A binder for this site on the CRISPR-associated endoribonuclease Cas2 from Pseudomonadota had to satisfy a chemically mixed surface. Helices presented opposite charges alongside aliphatic and aromatic side chains, while the neighbouring loops offered polar groups and exposed backbone. Burying nonpolar surface is generally favorable, but any polar group stripped of water along the way needs a new partner.

The target sequence was: MPLYVISYDLRAPNKDYQPLWDEMDRLGGHKPLQSVYFLNVNTAKAATLREHLAKFIDDNDQLIVVPFDDRPAHQKANSGTNDWINSNL

The starting binder was a nanobody (VHH): QVQLQESGGGLVQAGGSLRLSCAASGNISSIEAVGWYRQAPGKERELVASIFGDGSTYYADSVKGRFTISRDNAKNTVYLQMNSLKPEDTAVYYCAAAELYSPRLDKLAERDFAYWGQGTQVTVSS

Predicted complex (target, then binder):
């Protein structure tokens, strides 16, 4: 059951994306960077998580879902990033 | 695609027991959690119990100690054992399955369940 890094490029200027961020937060996510979330989600495939999150974005928005199982390295990530990694890795 | 079929409902006297079954078919390897919902006439549908891929469970307070959810992986079937039944347990019971969950949460929301059975009626007479 891997951890996931989620990266997005949101392109709909009049769309309210707060539901996307609320959903990733509900799933216990952490935002280490402006356009990146870490998630701890049990699913059989990364594609299932991508399909779930795609419900909250526009057709022209970009989204990538990448599993990871090793400790990510970061520089000046948002407060709480190491704590999240320590609690979920 | 996952299909769910409930069985085991019926009429039972207060204090009695029933065991509901939820048989899964199709792409069953995609299922990460199964839940039982119930809906009484004129009431909102409520989550009664869930079982997760790691074997952990959730129960609504109204059924704790009386209901037990379990799984038989060889049969791709989830069971809800209902003991000490009361008239207020009368409802249509629905099996539902989720393809993802976060282990950081204690229970799933209704929107997390992608697949639903047709329901089975449980009637508890006084």
């Amino acid at each position: 059951m891997p951890l996931y890094v989620i990266s997005y490029d949101l392109r709909a200027p009049n769309k309210d994306y707060q539901p996307l961020w609320d959903e990733m937060d509900r799933l216990g996510g952490h935002k280490p960077l402006q356009s990146v979330y870490f998630l701890n989600v049990n699913t059989a495939k990364a594609a299932t998580l991508r399909e779930h999150l795609a419900k909250f974005i526009d057709d022209n928005d970009q989204l990538i879902v990448v599993p990871f199982d090793d400790r990510p390295a970061h520089q000046k990530a948002n407060s709480g990033t190491n704590d999240w990694i320590n609690s979920n890795l | 695609q996952v299909q769910l079929q409930e069985s085991g409902g019926g009429l039972v006297q207060a204090g009695g027991s029933l065991r509901l079954s939820c048989a899964a078919s199709g792409n069953i390897s995609s299922i990460e959690a199964v839940g039982w919902y119930r809906q009484a006439p004129g009431k909102e549908r409520e989550l009664v119990a869930s079982i997760f891929g790691d074997g952990s469970t959730y129960y609504a307070d109204s059924v704790k100690g009386r209901f037990t959810i379990s799984r038989d992986n060889a049969k791709n079937t989830v069971y809800l054992q209902m003991n000490s039944l009361k008239p207020e347990d009368t409802a249509v019971y629905y099996c539902a399955a989720a393809e993802l969950y976060s282990p950081r949460l204690d229970k799933l929301a209704e929107r997390d369940f992608a697949y639903w059975g047709q329901g089975t009626q449980v009637t508890v007479s006084s």

Residues are numbered sequentially along each chain, not by an antibody convention. All structures and binding changes described here were computed predictions rather than experimental observations.

The starting nanobody relied mainly on CDR3. Its residues E99 to P103 lay along the target's loop from N40 to T43 and reached L27, T48 and H52, while its L105, R111 and D112 faced the target helix bearing E23 and R26. CDR1 contributed E32.

## Design 1: R104A

The first replacement, R104A, shortened a CDR3 arginine that only grazed the target's N40, S87 and N88. It was predicted to boost binding and was kept. The alanine made glancing contact with target L27 and G28. Arginine is costly to immobilize and dehydrate, and with no salt bridge in return, it had probably been a net burden.

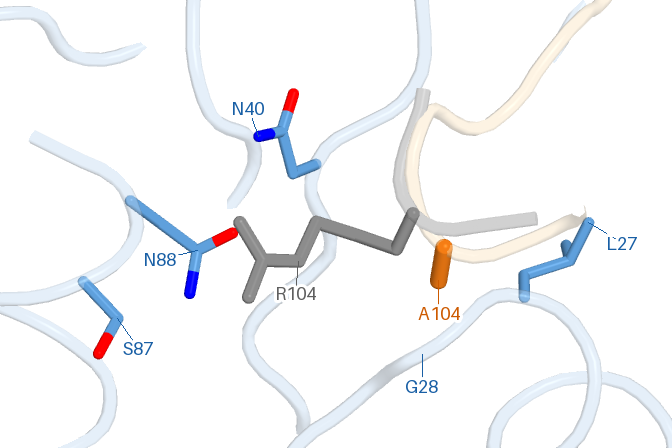
R104A is shown near target L27, G28, N40, S87 and N88, with the old side chain gray, the new one orange and target residues blue. Here and below, any dashes link polar atoms that lie close in one sampled model; the discussion ignores those that don't recur across predictions.

## Design 2: L100F

Binder L100 rested against the target's V41, L49 and H52 in the best design so far. With L100F, predicted affinity rose, and the phenylalanine was carried forward. It retained V41 and H52 but not L49, so the gain did not come from reaching more residues. A broad, rigid ring may simply have fitted better between the valine and the histidine's own flat ring.

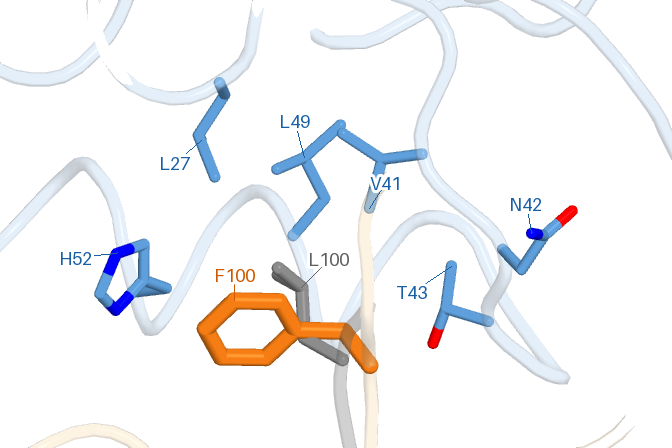
L100F is shown with target L27, V41, N42, T43, L49 and H52.

## Design 3: L105P

L105P put proline in place of a leucine that leaned on the target's R26. The design ranked lower and was set aside. Proline made no lasting contact with the target. Binder F100 picked up target T43 and T48, and binder R111 pressed against R26, but target N42 lost its packing with binder E32 and a hydrogen bond with binder Y101. Proline restricts the backbone, so it may have reshaped the loop as well as uncovering the arginine.

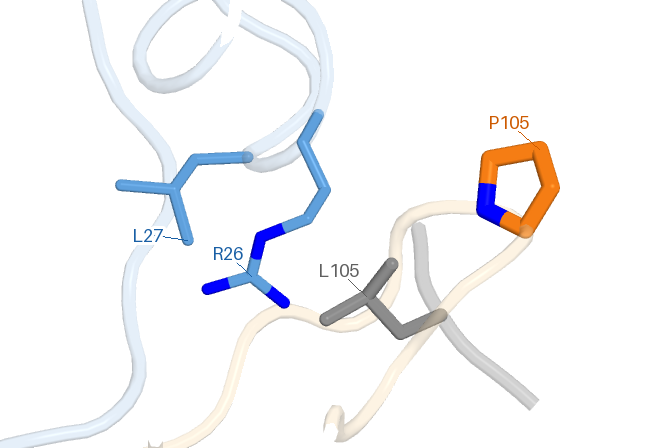
L105P is shown beside target R26 and L27.

## Design 4: E32L

In CDR1, E32 lay against the target's N42 and T43. The replacement E32L was expected to help and joined the best design so far. Leucine contacted only T43. The glutamate had formed no salt bridge, so a plausible explanation was that leucine avoided the cost of partly burying a charge while offering a nonpolar surface to the threonine's methyl group.

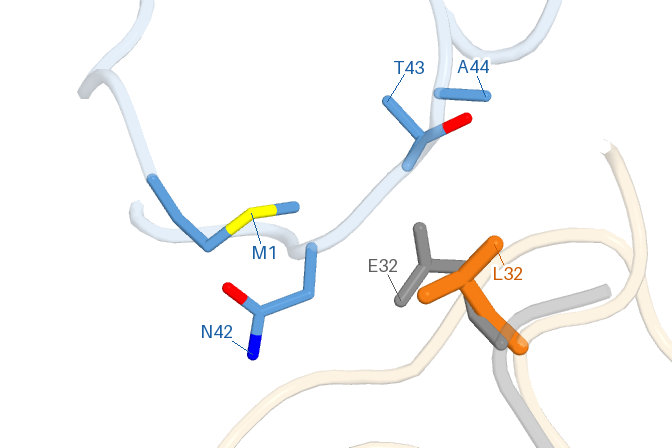
E32L is shown with target M1, N42, T43 and A44.

## Design 5: F100M/Y101F

F100M/Y101F altered adjacent aromatic residues. Binder F100 sat against target V41 and H52, while Y101 packed against target N42 and hydrogen bonded to it, both backbone to backbone and through a further bond. Predicted affinity fell sharply, and neither replacement was kept.

Methionine reached target L27, V41, L49 and H52, and binder R111 gained packing with target R26, but F101 preserved only the backbone bond to N42. Losing either the ring at 100 or the hydroxyl at 101 could have been responsible.

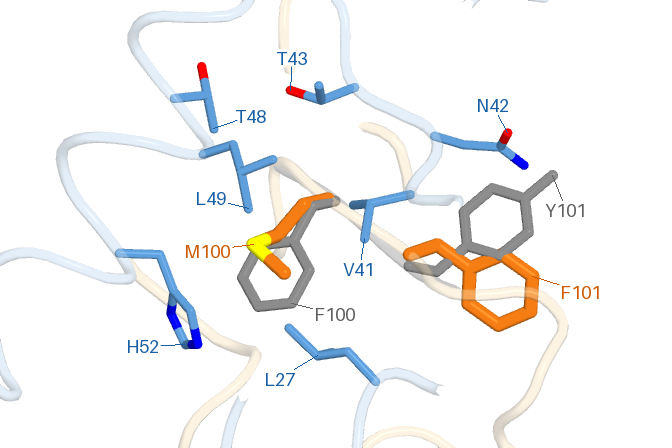
F100M/Y101F is shown with target L27, V41, N42, T43, T48, L49 and H52.

## Design 6: S56T/A109L

S56T/A109L combined a replacement in CDR2, where the serine had no stable target contact, with one in CDR3, where the alanine just brushed target R26. The pair ranked higher, and both were adopted. T56 stayed clear of the target, whereas L109 settled against R26. An arginine's hydrocarbon stem and flat faces can accept nonpolar packing, which made leucine the likelier contributor, although the replacements were never tested separately.

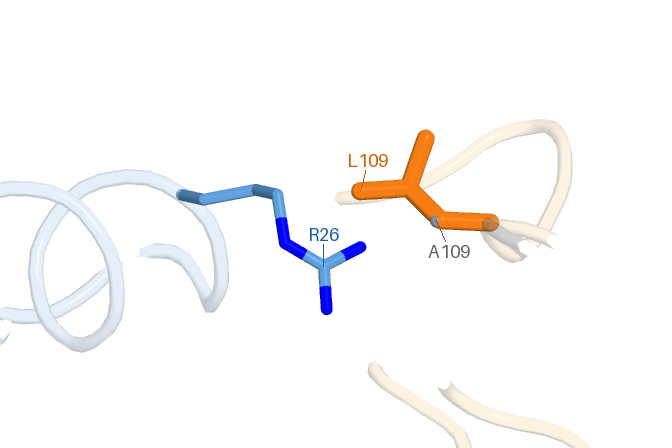
A109L is shown next to target R26.

## Design 7: F113Y

F113Y added a hydroxyl to a CDR3 ring that had no persistent contact with the target. Predicted affinity was essentially unchanged, and phenylalanine was retained. The tyrosine also stayed off the interface, presumably leaving its hydroxyl without a target partner.

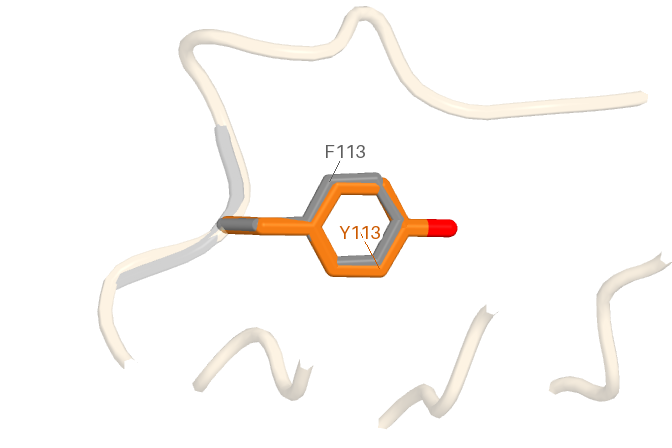
F113Y is shown, with no target residue close enough to be drawn.

## Design 8: F100N/L109I

In F100N/L109I, a small amide replaced the ring lying against target V41 and H52, and isoleucine replaced the leucine on target R26. This combination was predicted to diminish binding severely and was dropped. The complex could not be modelled reliably, so no new contacts could be assigned. Loss of the nonpolar ring was the more drastic chemical change, but isoleucine's branching near the backbone might also have mattered.

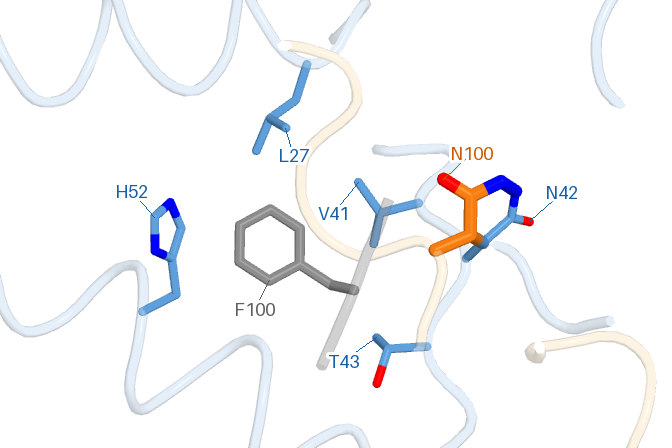
F100N is shown with target L27, V41, N42, T43 and H52.

## Design 9: A98S

Binder A98, near the start of CDR3, made no steady contact with Cas2. A98S ranked about level with the best design so far and was not adopted. Serine likewise remained out of contact. Binder E99 now approached the target's similarly charged E51, but any repulsion was apparently small or offset.

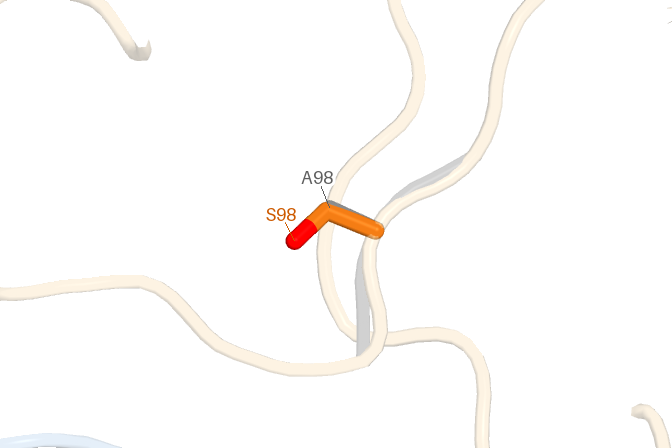
A98S is shown, with no target residue near enough to appear.

## Design 10: F100L/A104H

F100L/A104H restored the original leucine in place of the ring on target V41 and H52, and enlarged an alanine that skimmed target R26, L27 and G28. The design ranked far lower and was discarded.

Leucine contacted target V41, T48, L49 and H52. Histidine lay against target G28 and hydrogen bonded to N88, and binder L32 gained target N42. These added contacts did not explain the decline, which could have reflected the missing ring, the extra bulk at 104, or both.

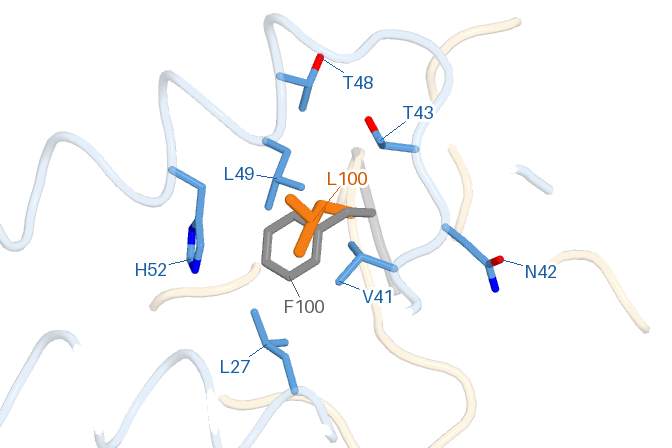
F100L is shown with target L27, V41, N42, T43, T48, L49 and H52.

## Design 11: L32F/F100Q

L32F/F100Q introduced a ring where leucine met target T43 and substituted glutamine for the ring on target V41 and H52. The pair was expected to hurt greatly and was not kept. No dependable binding geometry emerged. As in design 8, a polar amide at 100 accompanied the loss of a well-defined complex, suggesting a need for nonpolar surface there. The effect of L32F itself remained unknown.

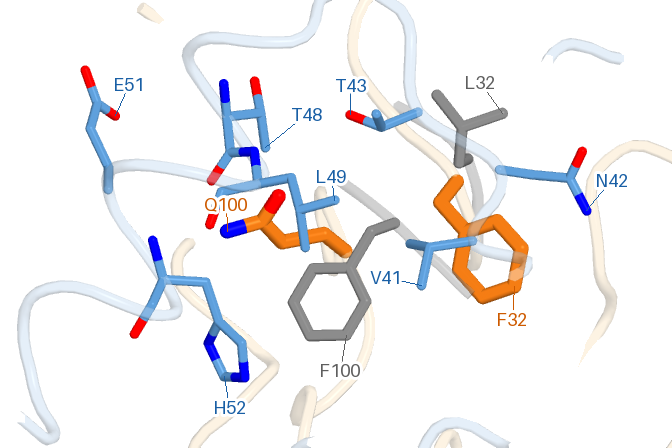
L32F/F100Q is superimposed on the earlier design's pose, with target V41, N42, T43, T48, L49, E51 and H52.

## Design 12: F100L

F100L was next made alone, again removing the ring from target V41 and H52. Predicted affinity fell steeply, so phenylalanine stayed. Leucine touched target V41, L49 and H52, and binder L32 added target N42.

Together with design 2, this isolated a preference for phenylalanine over leucine, probably one of shape, since both are hydrophobic. It also showed that F100L was sufficient for a large loss, so design 10 could not be read as evidence against histidine at 104.

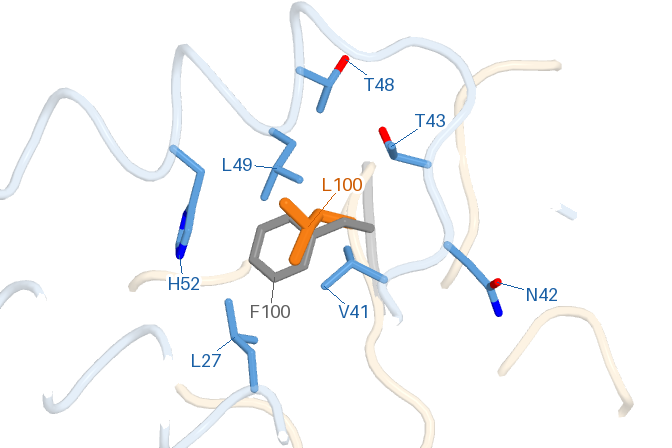
The single replacement F100L is shown with target L27, V41, N42, T43, T48, L49 and H52.

## Design 13: R111I

Binder R111 formed a salt bridge with target E23 but also lay near the positive charge of target R26. R111I, which removed both interactions, was predicted to diminish binding greatly, and arginine was retained.

Isoleucine instead lay against target H52, K55 and F56, with a backbone hydrogen bond to K55. Binder L32 gained target N42, and binder F100 gained target T43 and T48. The salt bridge seemed to be worth more than all this new packing, perhaps because it also held this part of CDR3 in place.

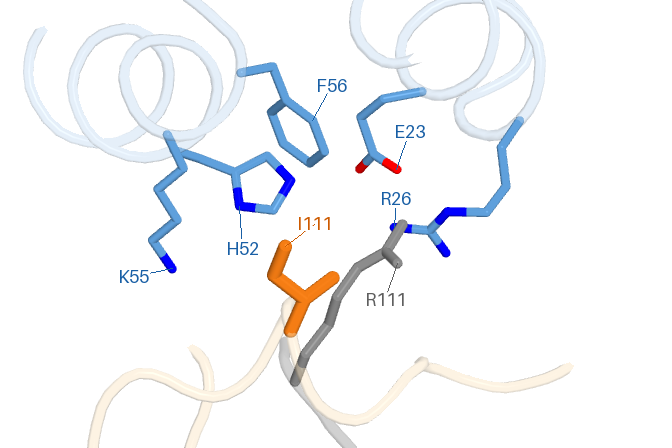
R111I is shown with target E23, R26, H52, K55 and F56.

## Design 14: L105D/D112Q

L105D/D112Q relocated a negative charge. Binder L105 rested on target R26, while D112 formed a salt bridge with that arginine and lay near the like-charged target E23. The design ranked much lower and was abandoned. Its placement on the target was too uncertain to assign contacts. It had given up both a nonpolar contact and an established ion pair, and either loss might have unsettled the interface.

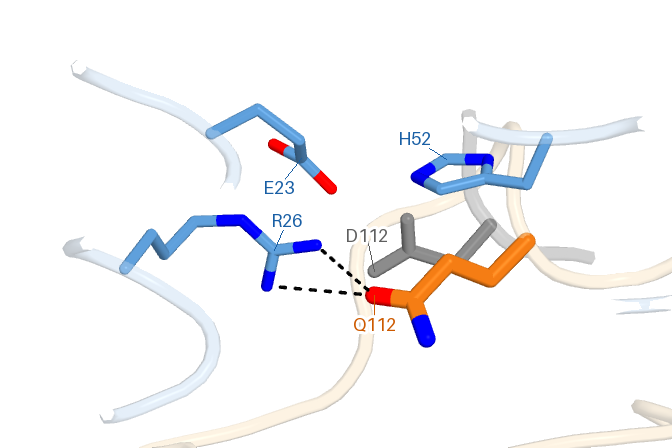
D112Q is shown with target E23, R26 and H52.

## Design 15: L105M

L105M exchanged the leucine on target R26 for an unbranched side chain of similar size. Predicted affinity fell, and leucine remained. Methionine still packed against R26, while binder F100 gained target L27 and binder S102 gained target V41. The contacts alone did not account for the loss, although methionine's greater flexibility may have made it costlier to hold in position.

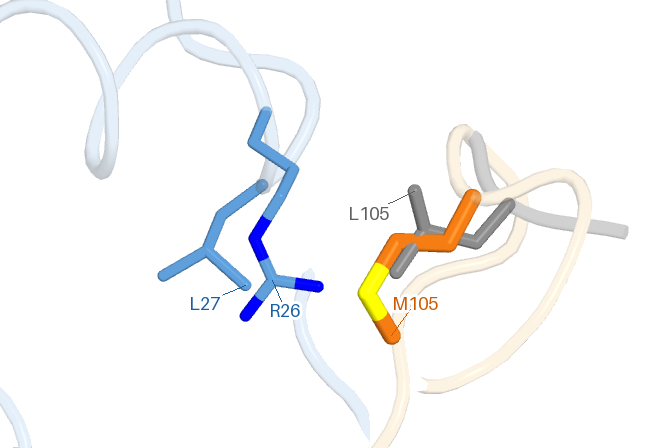
L105M is shown beside target R26 and L27.

## Design 16: L105D/L109R

L105D/L109R placed charges at both leucines that lay against target R26. It was expected to hurt substantially and was not carried forward. Both new side chains still touched R26: D105 formed a salt bridge, while R109 brought a like charge close. Repulsion, dehydration of the charges or loss of nonpolar packing could have outweighed the new ion pair, but the individual effects were unresolved.

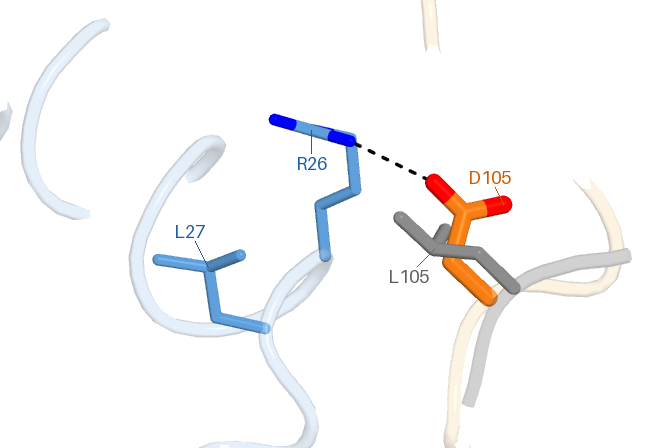
L105D is shown beside target R26 and L27.

## Design 17: P103Q

Binder P103 lay against target N40. P103Q left predicted affinity about the same, and proline was kept. Glutamine lost the N40 contact and only lightly touched target N42, suggesting that neither the proline's packing nor its rigidity was essential.

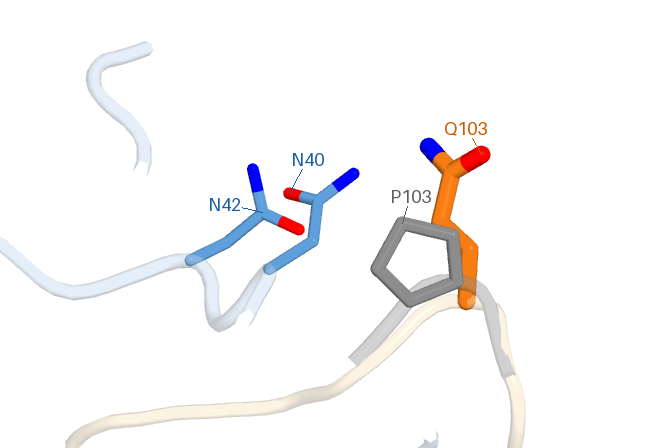
P103Q is shown with target N40 and N42.

## What the target favored

The best design overall was design 6, which carried E32L/S56T/L100F/R104A/A109L. It ranked far higher than the starting nanobody, and its interface was modelled with confidence.

Its sequence was: QVQLQESGGGLVQAGGSLRLSCAASGNISSILAVGWYRQAPGKERELVASIFGDGTTYYADSVKGRFTISRDNAKNTVYLQMNSLKPEDTAVYYCAAAEFYSPALDKLLERDFAYWGQGTQVTVSS

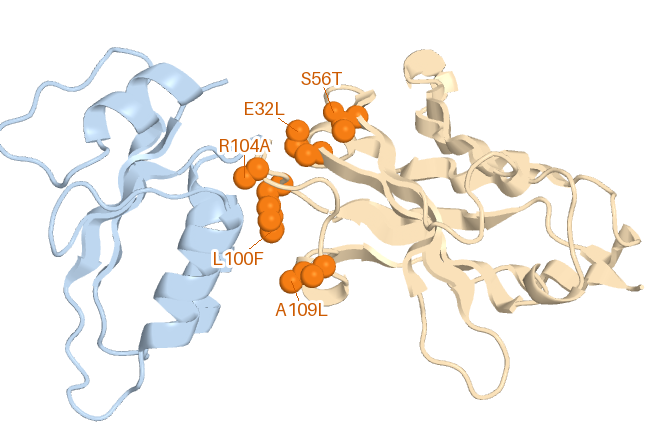
The whole final complex is shown with the target pale blue, the binder pale orange and side chains that differ from the start as orange spheres.

The predictions favored a CDR3 that joined close nonpolar packing to specific polar interactions. The clearest preference was for phenylalanine at binder position 100, against target V41 and H52. Around it, binder E99 made a backbone hydrogen bond to target T43, Y101 paired its backbone with that of target N42, and S102 bonded to the backbone of target L27 and N40. These bonds were present from the start, though their individual worth was not tested.

At the charged helix, the predictions favored arginine at binder position 111 to pair with target E23. Target R26 was best served by leucine at 105 and probably at 109, alongside the salt bridge from binder D112, whose contribution was not isolated. At the edges, leucine was preferred to glutamate at binder position 32, against target T43, and alanine to arginine at 104. Binder positions 98, 103 and 113 tolerated the replacements tried.

The changes to avoid, on these predictions, were removing the ring at 100, giving up the salt bridge at 111, and putting proline or methionine at 105. Designs that added charges at the leucines around target R26 also fared poorly, and extra contacts repeatedly failed to compensate for the loss of a well-matched side chain.